# Antibody Fv variants against a bacterial UPF0033 domain-containing protein

Target sequence: MADKTLDVCGEVCPMPVLRTKRALEEMKAGKTLEVIVDYPPSKENVRRLALSEGNEVLEVKEEGNLIKILIRKR

Starting Fv, with each chain numbered sequentially: VH: QITLKESGPTLVKPTQTLTLTCTVSGFSLTSYDVNWIRQPPGKALEWLGVILYDDEKYYNAAFMSRLTITKDNSKNQVVLTMNNMDPVDTATYYCARETRLEFGMQLAYWGQGTLVTVSS VL: DIQMTQSPSSLSASVGDRVTITCKASQDIFKFLAWYQQKPGKAPKLLIYDASKRHTGVPDRFSGSGYGTDFTFTISSLQPEDIATYFCQQTFLVQATFGQGTKLEIK

All structures and binding outcomes here are computed predictions, untested by experiment.

## Design 1: heavy M105Y

For this binder, heavy M105Y in CDR-H3 is predicted to be roughly binding-neutral. Tyrosine lies against target R48, as methionine does, and adds a hydrogen bond to target E44. The heavy G104 backbone also bonds to target R48, but light F32 loses target L49, which may offset the gains. The starting Fv remains the reference, the best design so far.

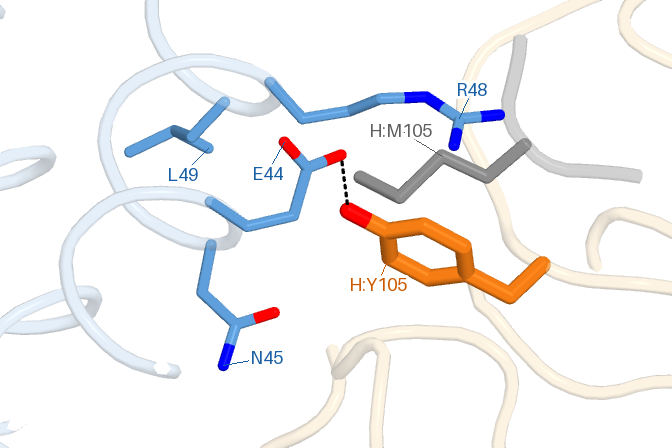
Heavy M105Y, with the old side chain in gray, the new one in orange, and target E44, N45, R48 and L49 in blue. The close-ups each come from a single predicted structure, whose polar contacts are dashed; a bond that most other predictions lack is treated as absent in the text.

## Design 2: light Q95I

With light Q95I in CDR-L3, the modelled interaction keeps about the strength of the reference. Glutamine hydrogen-bonds to target N45, whereas isoleucine finds no lasting partner. Light F92 and V94 also lose their packing against target L18 and N45, respectively. These contacts seem dispensable here, and the reference is unchanged.

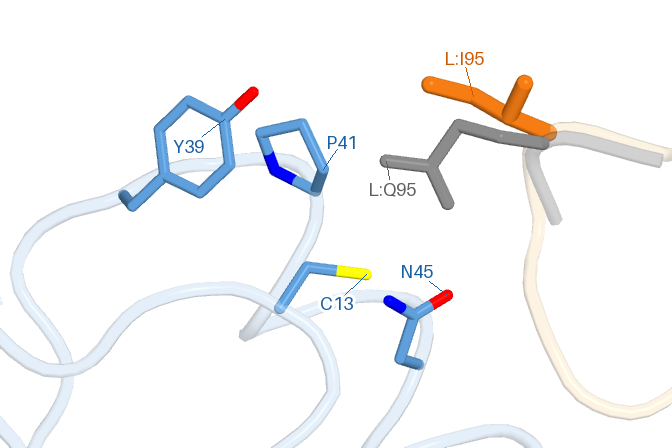
Light Q95I with target C13, Y39, P41 and N45.

## Design 3: light F92L

For the light F92L variant in CDR-L3, predicted affinity rises relative to the reference. Phenylalanine touches V17 and L18 on a target helix, while leucine keeps only V17. A smaller, more flexible hydrophobic side chain may fit this surface more easily, though the contacts alone do not explain the gain. This design becomes the reference.

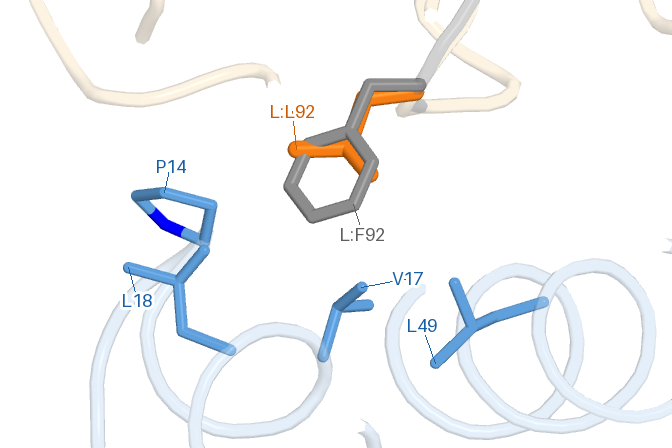
Light F92L with target P14, V17, L18 and L49.

## Design 4: light L93H

If light L93H is made in CDR-L3, the reference is expected to be by far the better binder. Leucine rests against target P14 and N45, but the histidine variant cannot be placed reliably. A polar ring probably suits this spot poorly, and leucine stays.

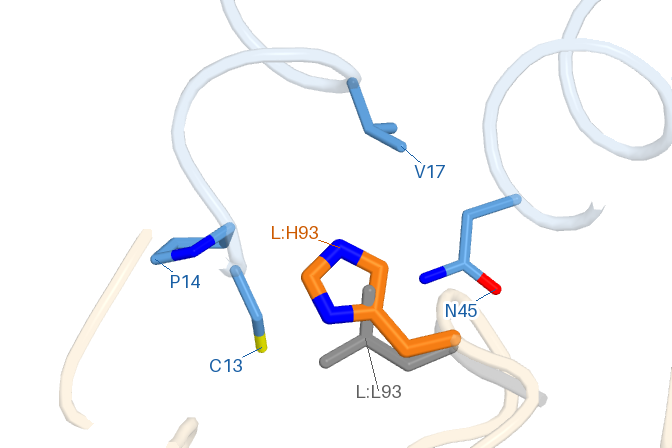
Light L93H with target C13, P14, V17 and N45.

## Design 5: light Q95Y

The light Q95Y variant is predicted to associate with the target less readily than the reference. It trades the hydrogen bond to target N45 for packing against target P41. Isoleucine loses the same bond without penalty, so tyrosine's bulk or shape is the likelier cause. The mutation is dropped.

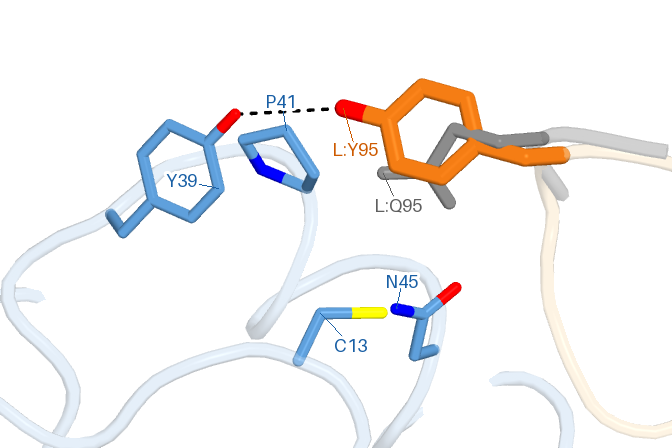
Light Q95Y with target C13, Y39, P41 and N45.

## Design 6: light F30L

Light F30L in CDR-L1 is predicted to help binding greatly. Leucine meets the same helical target residues as phenylalanine, L18 and K21, and nearby light D28 now reaches target L18 too. Removing the ring may let the loop settle closer while preserving hydrophobic contact. This design, which also carries light F92L, becomes the reference.

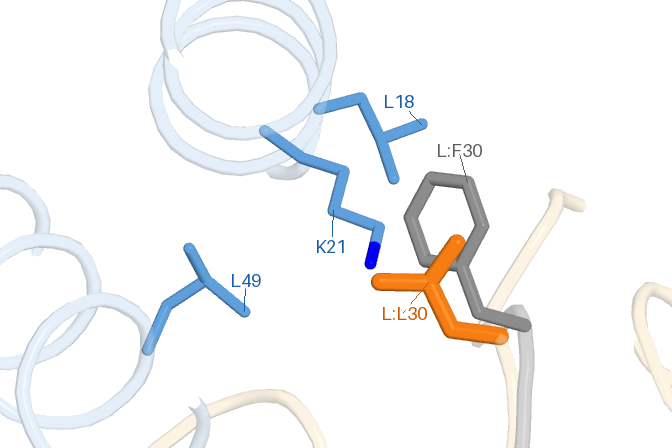
Light F30L with target L18, K21 and L49.

## Design 7: light Q95M

The computed interaction of the light Q95M variant loses strength against the reference. Methionine gives up the hydrogen bond to target N45 and forms no stable contact, although light V94 gains packing against target E44. The contacts do not explain why methionine is costly when isoleucine, in an earlier background, is tolerated. Glutamine stays.

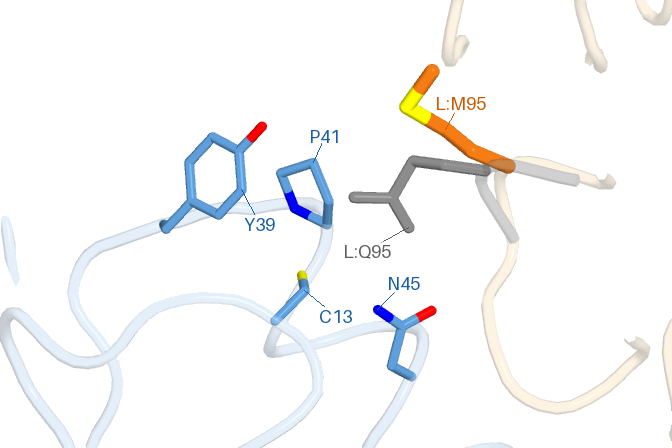
Light Q95M with target C13, Y39, P41 and N45.

## Design 8: heavy M105W and light L92I

With heavy M105W and light L92I together, predicted affinity rises above that of the reference. Tryptophan keeps methionine's contact with target R48, and its broad ring extends to target L51. Isoleucine holds target V17 and adds P14. Light V94 gains packing against target E44 and R48, while light Q95 loses its bond to target N45. Wider nonpolar contact plausibly explains the gain, but neither mutation can be credited alone. Both enter the reference.

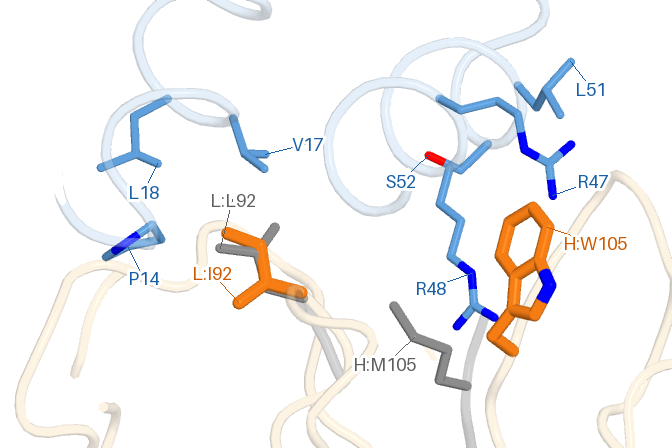
Light L92I and heavy M105W with target P14, V17, R48 and L51 and their neighbors.

## Design 9: heavy Y53R and light D28E

If heavy Y53R in CDR-H2 and light D28E in CDR-L1 go ahead, the reference is expected to be much the better binder. Tyrosine only grazes target R47, and arginine puts a second positive charge beside it. Glutamate retains aspartate's contact with target L18. A hydrogen bond from heavy Y58 to target K43 also disappears. Charge repulsion is a plausible cause, though it is not tested separately. Neither mutation is kept.

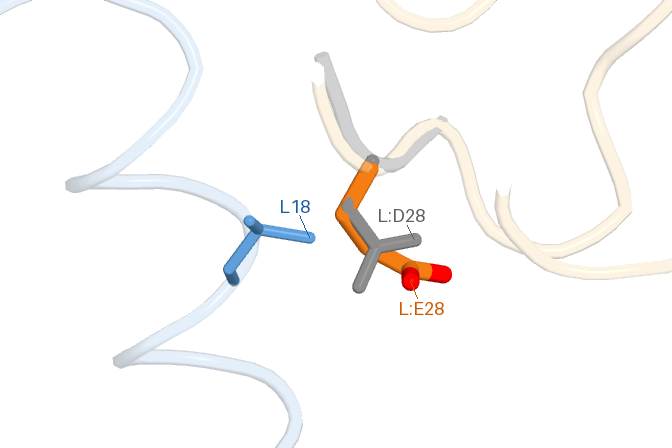
Light D28E with target L18.

## Design 10: heavy E56Q and E102D

The variant with heavy E56Q in CDR-H2 and heavy E102D in CDR-H3 is predicted to associate far less readily than the reference. Glutamine removes a like-charge pairing with target E44 but reduces the salt bridge with target K43 to a hydrogen bond. Heavy position 102 stays peripheral, brushing target R48 instead of L51 and S52.

Heavy W105 shifts from target L51 to E44, and light V94 loses packing against target E44 and R48. New hydrogen bonds, from heavy G104 to target R48 and from light Q95 to target N45, apparently do not compensate. The reference stands.

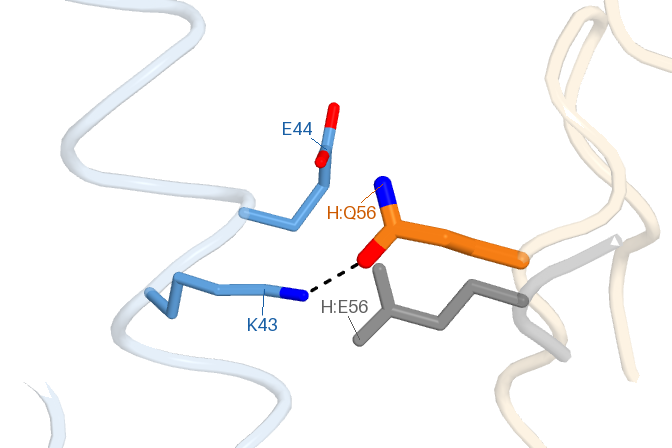
Heavy E56Q with target K43 and E44.

## Design 11: heavy E102T and light F32I

Heavy E102T combined with light F32I in CDR-L1 is predicted to hinder binding severely. Threonine, like glutamate, only skims target S52, while isoleucine loses phenylalanine's hold on target L49, perhaps for lack of reach. Heavy F103 picks up target R48 and L49, but heavy E56 nears the like charge of target E62 and heavy Y58 loses its bond to target K43. Both mutations are dropped.

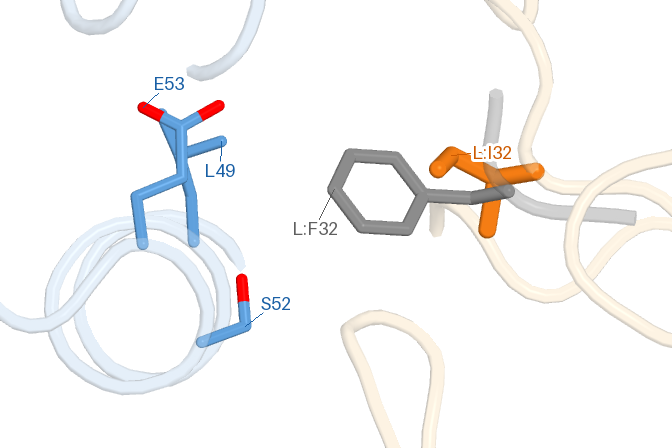
Light F32I with target L49, S52 and E53.

## Design 12: heavy Y58R and light Q95L

With heavy Y58R in CDR-H2 and light Q95L, the modelled interaction is far weaker than that of the reference. Tyrosine lies across target P40, P41 and E44 and hydrogen-bonds to target K43 and the P40 backbone, whereas glutamine makes only glancing contact. Neither replacement can be positioned with confidence. Losing the ring and hydroxyl is probably costly, but leucine may contribute too. Neither is carried forward.

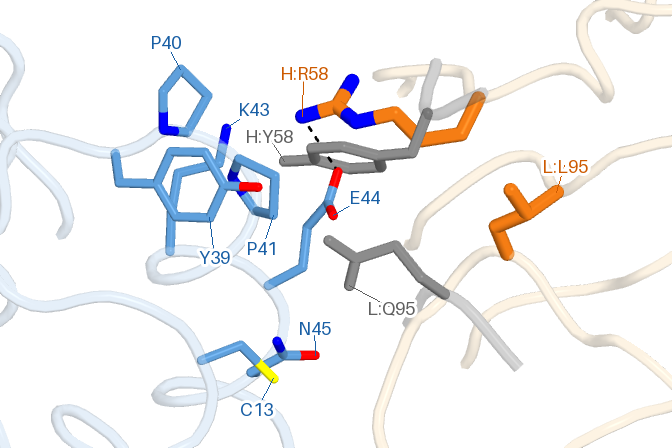
Heavy Y58R and light Q95L with target C13, Y39, P40, P41, K43, E44 and N45.

## Design 13: heavy D33Y and light I92Q

For the variant with heavy D33Y in CDR-H1 and light I92Q, predicted affinity falls far below that of the reference. Aspartate's salt bridge with target R48 gives way to hydrogen bonds with target E44 and R47. Glutamine loses target P14 and brings a polar group to hydrophobic target V17. Heavy Y58 again loses its bond to target K43, and heavy E56 approaches target E62. Either mutation could be responsible, and neither is kept.

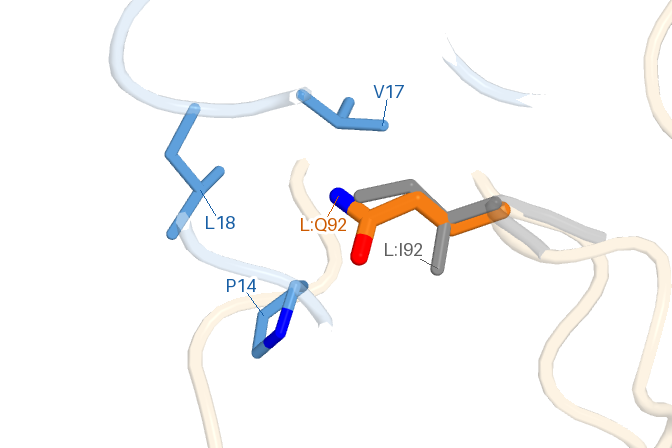
Light I92Q with target P14, V17 and L18.

## Design 14: light Q95P

If light Q95P is made, the reference is expected to remain the far stronger binder. Glutamine merely brushes target C13, Y39, P41 and N45, yet the proline variant yields no trustworthy arrangement. Proline restricts the backbone and may distort CDR-L3, so glutamine stays.

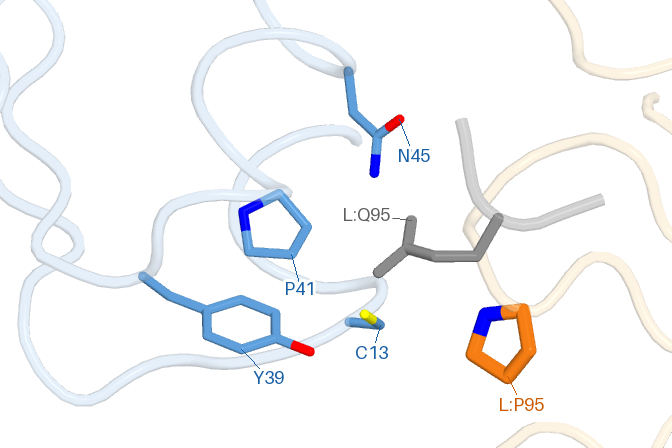
Light Q95P with target C13, Y39, P41 and N45.

## Design 15: light D28I

The light D28I variant is predicted to associate about as readily as the reference. Both side chains rest against target L18, suggesting that charge matters little here. The reference is unchanged.

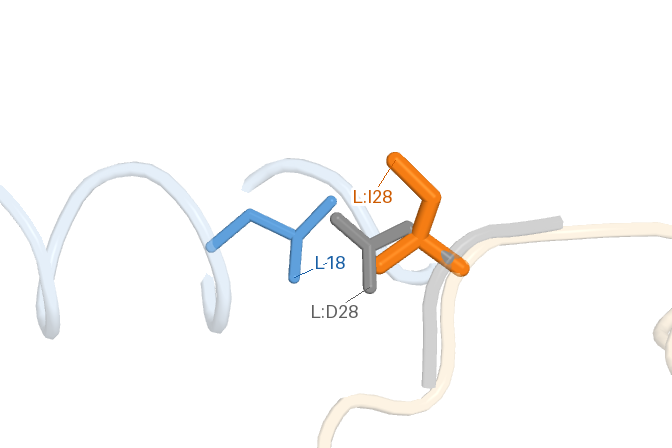
Light D28I with target L18.

## Overall best: heavy M105W, light F30L and light F92I

Design 8 ranks highest. Its interface is modelled with confidence, and it is predicted to bind far better than the starting Fv.

Final sequence: VH: QITLKESGPTLVKPTQTLTLTCTVSGFSLTSYDVNWIRQPPGKALEWLGVILYDDEKYYNAAFMSRLTITKDNSKNQVVLTMNNMDPVDTATYYCARETRLEFGWQLAYWGQGTLVTVSS VL: DIQMTQSPSSLSASVGDRVTITCKASQDILKFLAWYQQKPGKAPKLLIYDASKRHTGVPDRFSGSGYGTDFTFTISSLQPEDIATYFCQQTILVQATFGQGTKLEIK

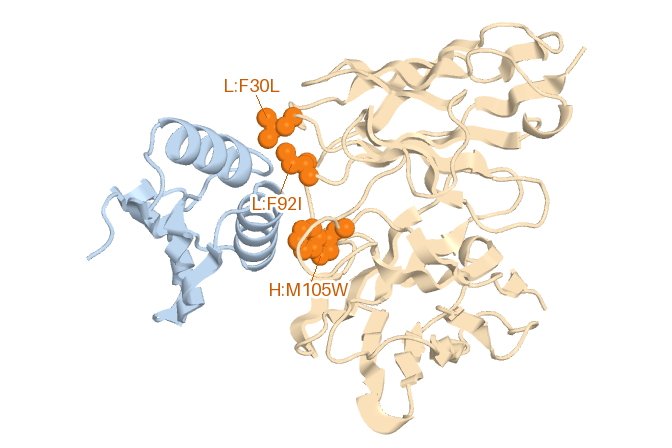
The whole complex, with the target in pale blue, the binder in pale orange, and heavy M105W, light F30L and light F92I as orange spheres.

## What this target wants from a binder

Around target P14, V17, L18 and K21, the predictions favor medium-sized aliphatic side chains over phenylalanine at light 30 and 92, with leucine retained at light 93. Aromatic rings appear useful elsewhere, although the evidence comes from paired mutations: heavy W105 against target R48 and L51, light F32 against target L49, and heavy Y58 over target P40 and P41.

The favored design also keeps the salt bridges from heavy D33 to target R48 and from heavy E56 to target K43, along with the backbone hydrogen bond from light V94 to target N45. Light 28 accepts aspartate or isoleucine, and nothing tried at light 95 improves on glutamine. The predictions argue against histidine at light 93 and proline, tyrosine or methionine at light 95. Less certainly, they disfavor a polar residue at light 92, a positive charge beside target R47, and the loss of either salt bridge.